The binder covered a largely nonpolar surface of a muconolactone isomerase domain-containing protein from Anaerolineae, formed by a helical stretch, a neighbouring strand and the loops beside them.

Target sequence: MKFLASNQMKQAPTAEVMALFPAEQARVAELMAQGVLEKLYVAADYSKAWLVFQAESEEIARQAVESLPLHKFLQVELTPLAEMN

The starting binder was a nanobody, numbered here sequentially along its chain: DVQLVESGGGSVQAGGSLRLSCAASGKTSIIDMMGWFRQAPGKEREGVAAGIRKVDLKYYADSVKGRFTVSLDNAENTVYLQMNSLKPEDTALYYCAAFPLYVTRENLGEPHDYWGQGTQVTVSS

All structures and binding effects described here were computed, not measured. Each round mutated the best design so far, called the parent.

## Round 1: L57Y

L57Y enlarged a CDR2 residue that had no consistent contact with the target. In terms of predicted binding, it was a step backward from the parent. The variant could not be placed reliably, and the original contacts did not explain the loss.

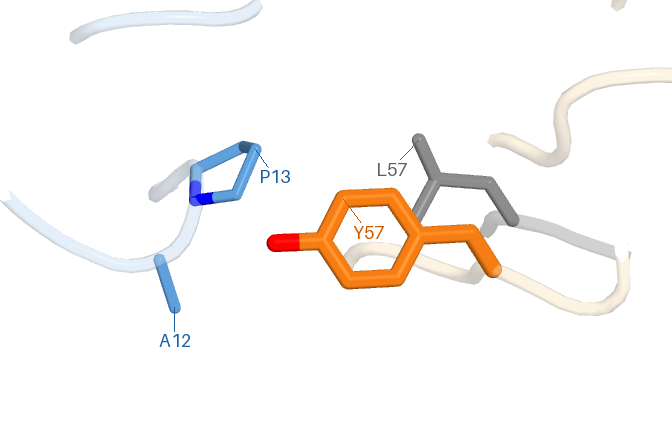
L57Y near target A12 and P13, with the old side chain gray, the new one orange and target residues blue. In every panel, a dashed line is a polar contact in that particular model; the discussion ignores those that don't recur across predictions.

## Round 2: L108P

L108P replaced a CDR3 leucine that rested against target A29, M32 and A33. The modelled affinity trailed the parent's, and the binding position was uncertain. Proline may have shortened the reach to the helix or distorted the loop.

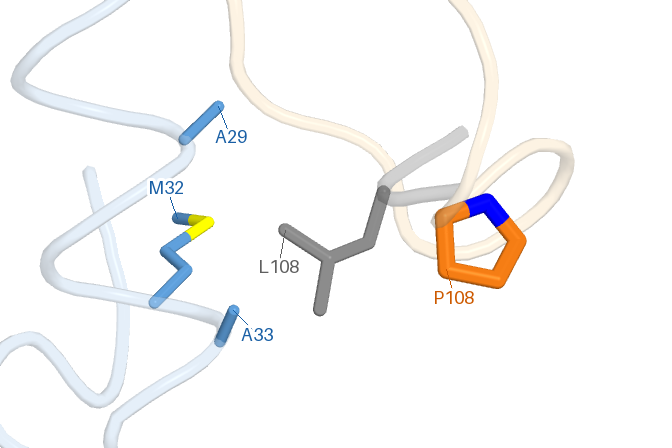
L108P, overlaid on the parent's pose, with target A29, M32 and A33.

## Round 3: M33L+V103I+H112S

In the parent, CDR1 M33 touched target F21, while in CDR3, V103 met target V28 and A29, and H112 met target Q25 and A26. The triple variant ranked lower for predicted binding and had no dependable placement. Crowding by isoleucine or lost contact with serine was plausible, but neither was isolated.

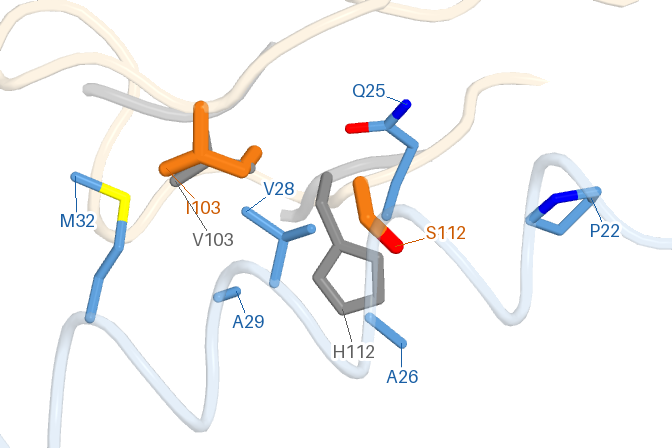
V103I and H112S with target P22, Q25, A26, V28, A29 and M32.

## Round 4: I52V

I52V trimmed a CDR2 side chain lying against target Y46. The mutation was predicted to be neutral for affinity. Valine kept that contact, suggesting that the extra carbon was dispensable, and binder Y59 additionally reached target T14.

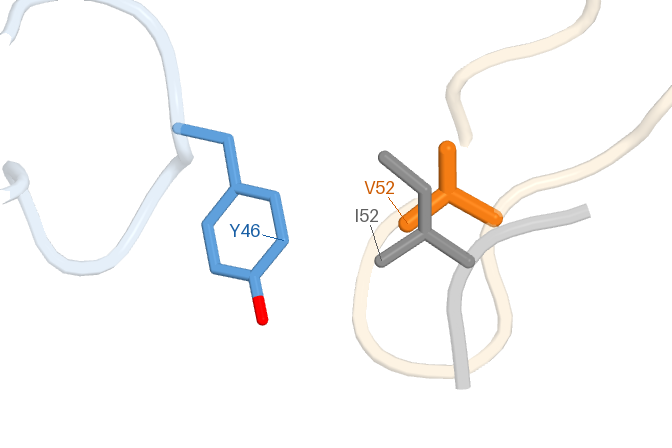
I52V beside target Y46.

## Round 5: A50D

A50D put an acid in place of a CDR2 alanine that touched target M18. For computed binding, it was detrimental, and no trustworthy pose emerged. A carboxylate pressed against methionine would probably lose water without gaining a polar partner.

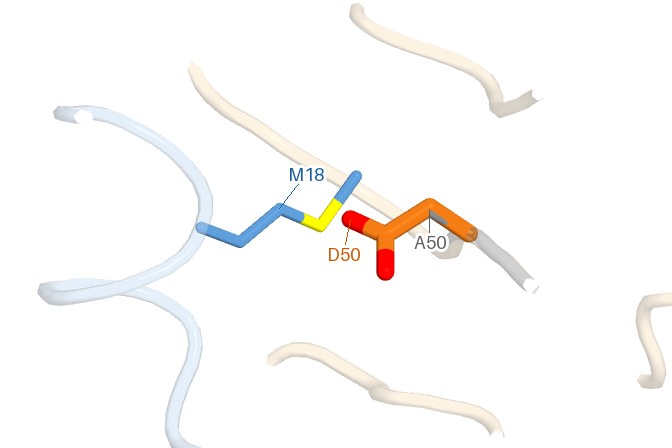
A50D, superimposed on the parent's pose, with target M18.

## Round 6: H112Y

H112Y exchanged the ring lying against target Q25 and A26 for a larger one. Predicted binding neither gained nor lost appreciably. Tyrosine kept those contacts and extended to target A29, so there appeared to be room here but little reward for filling it.

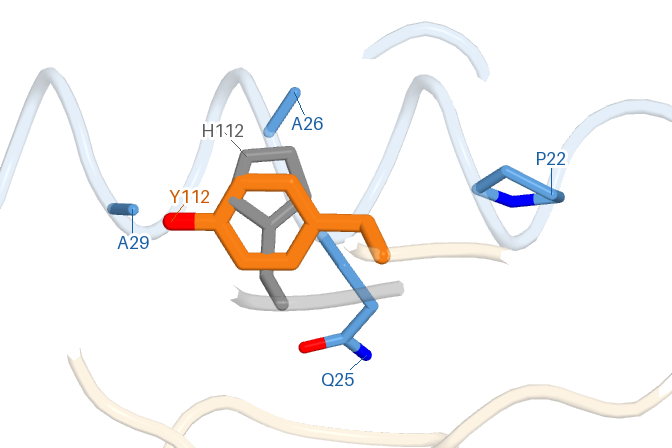
H112Y with target P22, Q25, A26 and A29.

## Round 7: M33L+P100K+V103P

Binder M33 had touched target F21, P100 in CDR3 had grazed target Q25, and V103 had covered target V28 and A29. The expected affinity roughly equalled the parent's. L33 kept F21, K100 made a backbone hydrogen bond to Q25, and P103 held V28 but lost A29. Gains and losses may have cancelled.

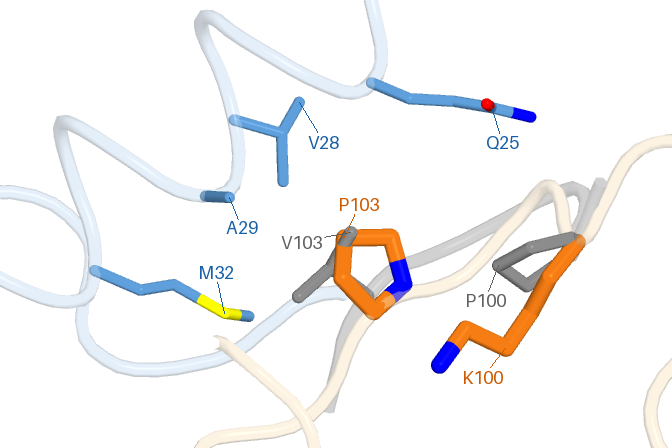
V103P and P100K with target Q25, V28, A29 and M32.

## Round 8: I52L+V103D+T104N

These mutations altered binder I52 against target Y46, V103 against target V28 and A29, and T104, which only brushed target M32. The variant ranked below the parent in modelled binding, with an unresolved pose. Aspartate facing a nonpolar patch was a likely cause, though the other mutations could have contributed.

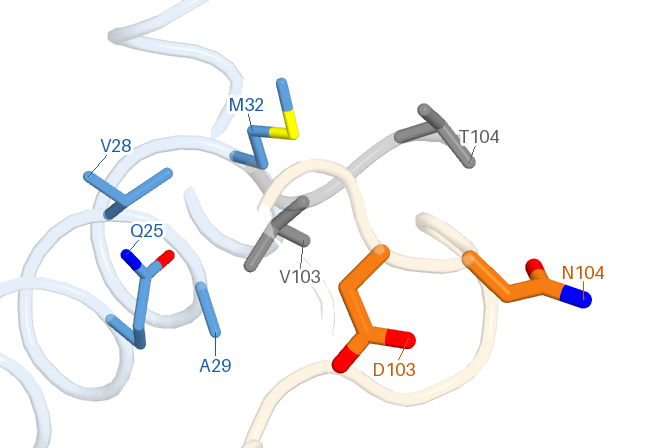
V103D and T104N, laid over the parent's pose, with target Q25, V28, A29 and M32.

## Round 9: Y59H

Y59H replaced a CDR2 tyrosine spanning target P13, M18 and F21. It reduced predicted affinity and left the placement uncertain. The smaller, more polar histidine probably covered this hydrophobic patch less well.

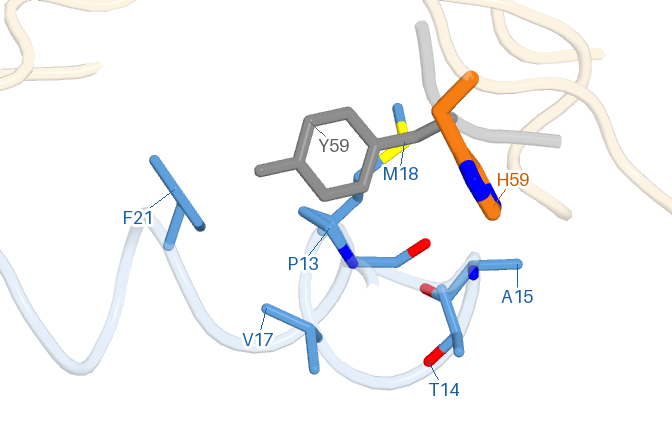
Y59H with target P13, T14, A15, V17, M18 and F21.

## Round 10: L57I+Y102F+L108M

Binder L57 had lacked a steady partner, Y102 in CDR3 had lain on target strand residues L40 and V42, and L108 had met target A29, M32 and A33. For predicted binding, the combination was beneficial, and it became the parent.

F102 kept the strand contacts, reached target Y46 and formed a backbone hydrogen bond to target Q25. I57 lightly touched target P13, D45 and Y46, while M108 only skimmed M32. Dropping the tyrosine hydroxyl may have suited the nonpolar strand, but no mutation could be credited alone.

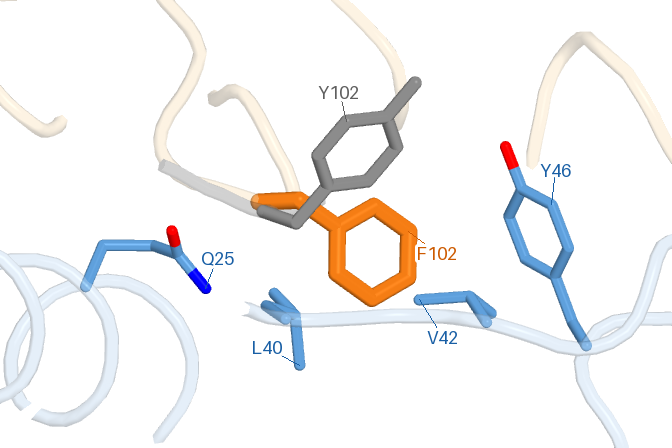
Y102F with target Q25, L40, V42 and Y46.

## Round 11: I30S

I30S made a CDR1 residue with no regular target contact smaller and polar. In modelled binding, it was neither a gain nor a loss. Serine also stayed off the interface, which probably explained the tolerance. Elsewhere, binder M108 settled onto target M32 and A33, while binder F102 lost its bond to target Q25 and V103 its contact with M32.

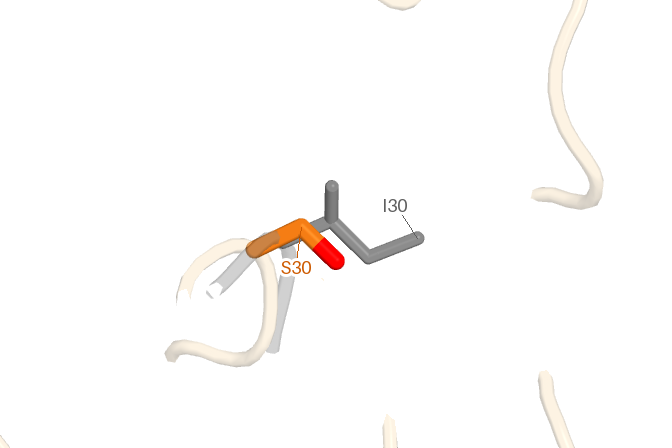
I30S, with no target residue close enough to draw.

## Round 12: F99V

F99V shrank a CDR3 residue that sat against target F21 and P22. Predicted affinity fell far short of the parent's, and no reliable pose was found. Valine presumably could not replace the broad contact that phenylalanine made with those rings.

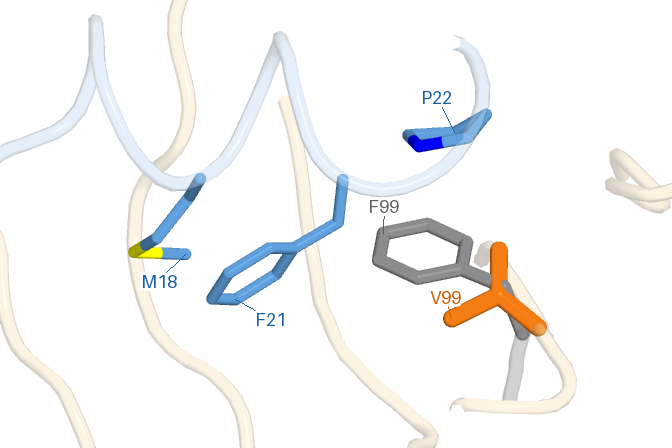
F99V with target M18, F21 and P22.

## Round 13: P100R

P100R replaced the proline that made only glancing contact with target Q25. The variant ranked higher for computed binding and became the parent.

R100 formed a backbone hydrogen bond to Q25, as lysine had in round 7. Removing proline frees a backbone NH and relaxes the loop, which may have mattered more than the charge. Binder M33 also reached target M18, binder Y60 made a backbone-to-backbone bond with target A15, and binder R105 bonded to the target M32 backbone. Binder K54 left target Y46, and F102 lost target L40 and its Q25 bond.

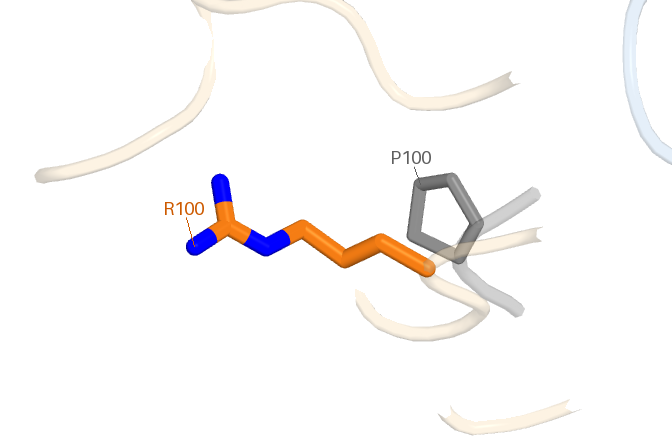
P100R, with no target residue near enough to be shown.

## Round 14: D113I

D113I made a CDR3 aspartate next to target P22 hydrophobic. It reduced expected affinity. Isoleucine still touched P22, so the contacts offered no explanation; the aspartate may have helped shape the loop's base.

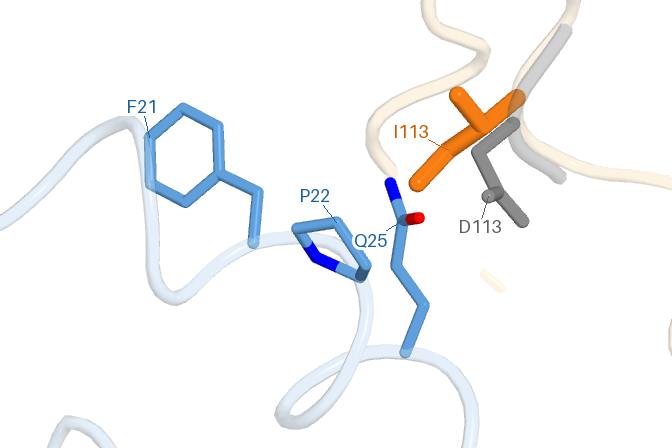
D113I with target F21, P22 and Q25.

## Round 15: V103F

V103F enlarged a binder residue now nestled among target Q25, V28, A29 and M32. For predicted binding, it was strongly detrimental. Phenylalanine touched the same residues, and binder H112 gained target A26. However, binder Y60 lost its bond to target A15, and R105 its bonds to the target M32 and L37 backbone. The bulky ring probably nudged the binder out of register.

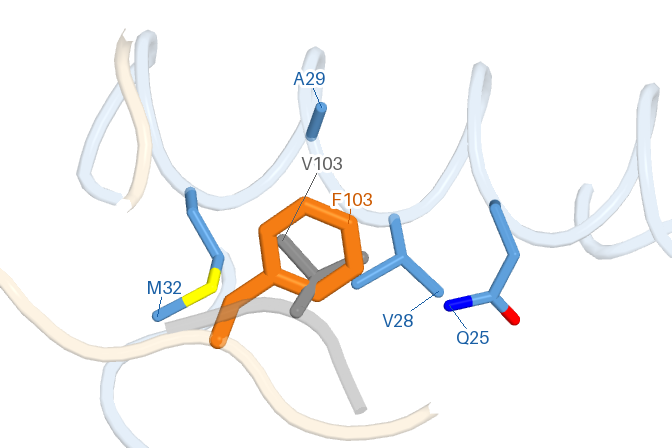
V103F with target Q25, V28, A29 and M32.

## Round 16: M33L

M33L, now tested alone, changed the binder residue against target M18 and F21. In terms of predicted binding, it was an improvement and became the parent. Leucine had the same partners, so its less flexible side chain may simply have fitted them better. In hindsight, the accompanying mutations or the different parent may have masked this benefit in rounds 3 and 7.

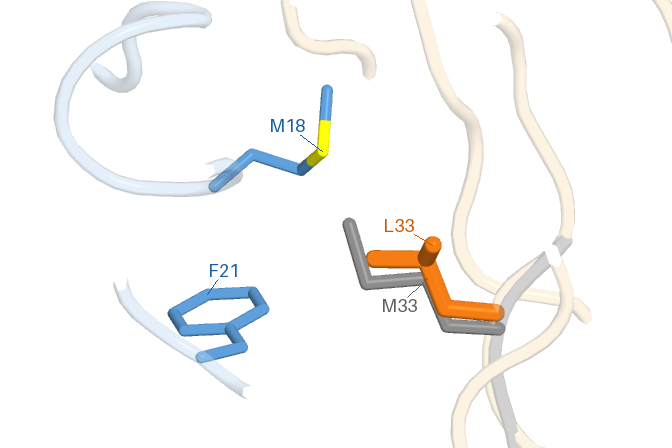
M33L with target M18 and F21.

## Round 17: L101I

L101I moved the branch point of a CDR3 leucine that touched target F21 and hydrogen-bonded through its backbone to target Q25. Modelled affinity trailed the parent's by a wide margin, with no dependable pose. Branching next to the backbone may have disturbed both the fit and that bond.

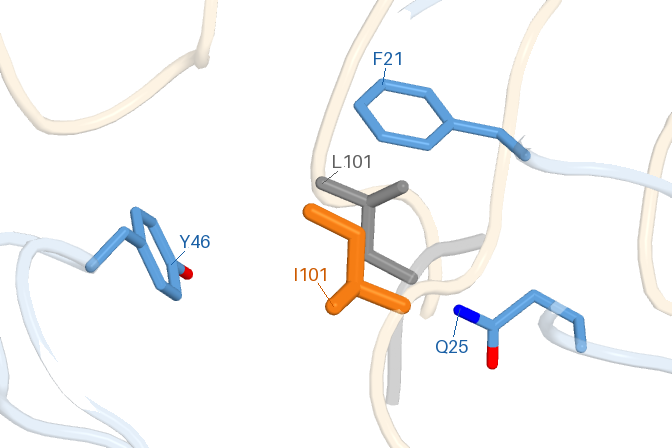
L101I with target F21, Q25 and Y46.

## What the predictions favor

The best design came from round 16 and carried M33L+L57I+P100R+Y102F+L108M. Its predicted binding far exceeded the starting design's, and its interface was modelled with confidence.

Final sequence: DVQLVESGGGSVQAGGSLRLSCAASGKTSIIDLMGWFRQAPGKEREGVAAGIRKVDIKYYADSVKGRFTVSLDNAENTVYLQMNSLKPEDTALYYCAAFRLFVTRENMGEPHDYWGQGTQVTVSS

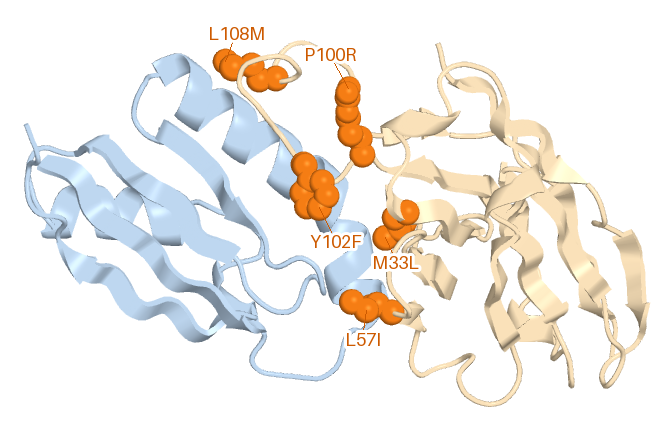
The final complex, with the target pale blue, the binder pale orange and side chains differing from the start as orange spheres.

The predictions favor closely fitted hydrophobic side chains around target M18, F21 and P22: large aromatics at binder 59 and 99, leucine at 33 and 101, and a small, uncharged residue at 50. Binder F37 also covered this region but was never varied.

Farther along the helix, they favor a compact nonpolar residue at binder 103 and retaining the hydrogen bonds to target Q25 from the backbone of binder 100 and 101. Arginine was preferred to proline at 100. Binder Y60 and R105, both unvaried, bonded to the target backbone. I57, F102 and M108, facing target P13, the V42 and Y46 patch, and the helix around M32 respectively, were supported only as a set.

Binder positions 30, 52 and 112 tolerated serine, valine and tyrosine, respectively. The predictions argue against acids facing the nonpolar patches, shrinking Y59 or F99, bulky rings at 57 or 103, proline at 108, and isoleucine at 101 or 113.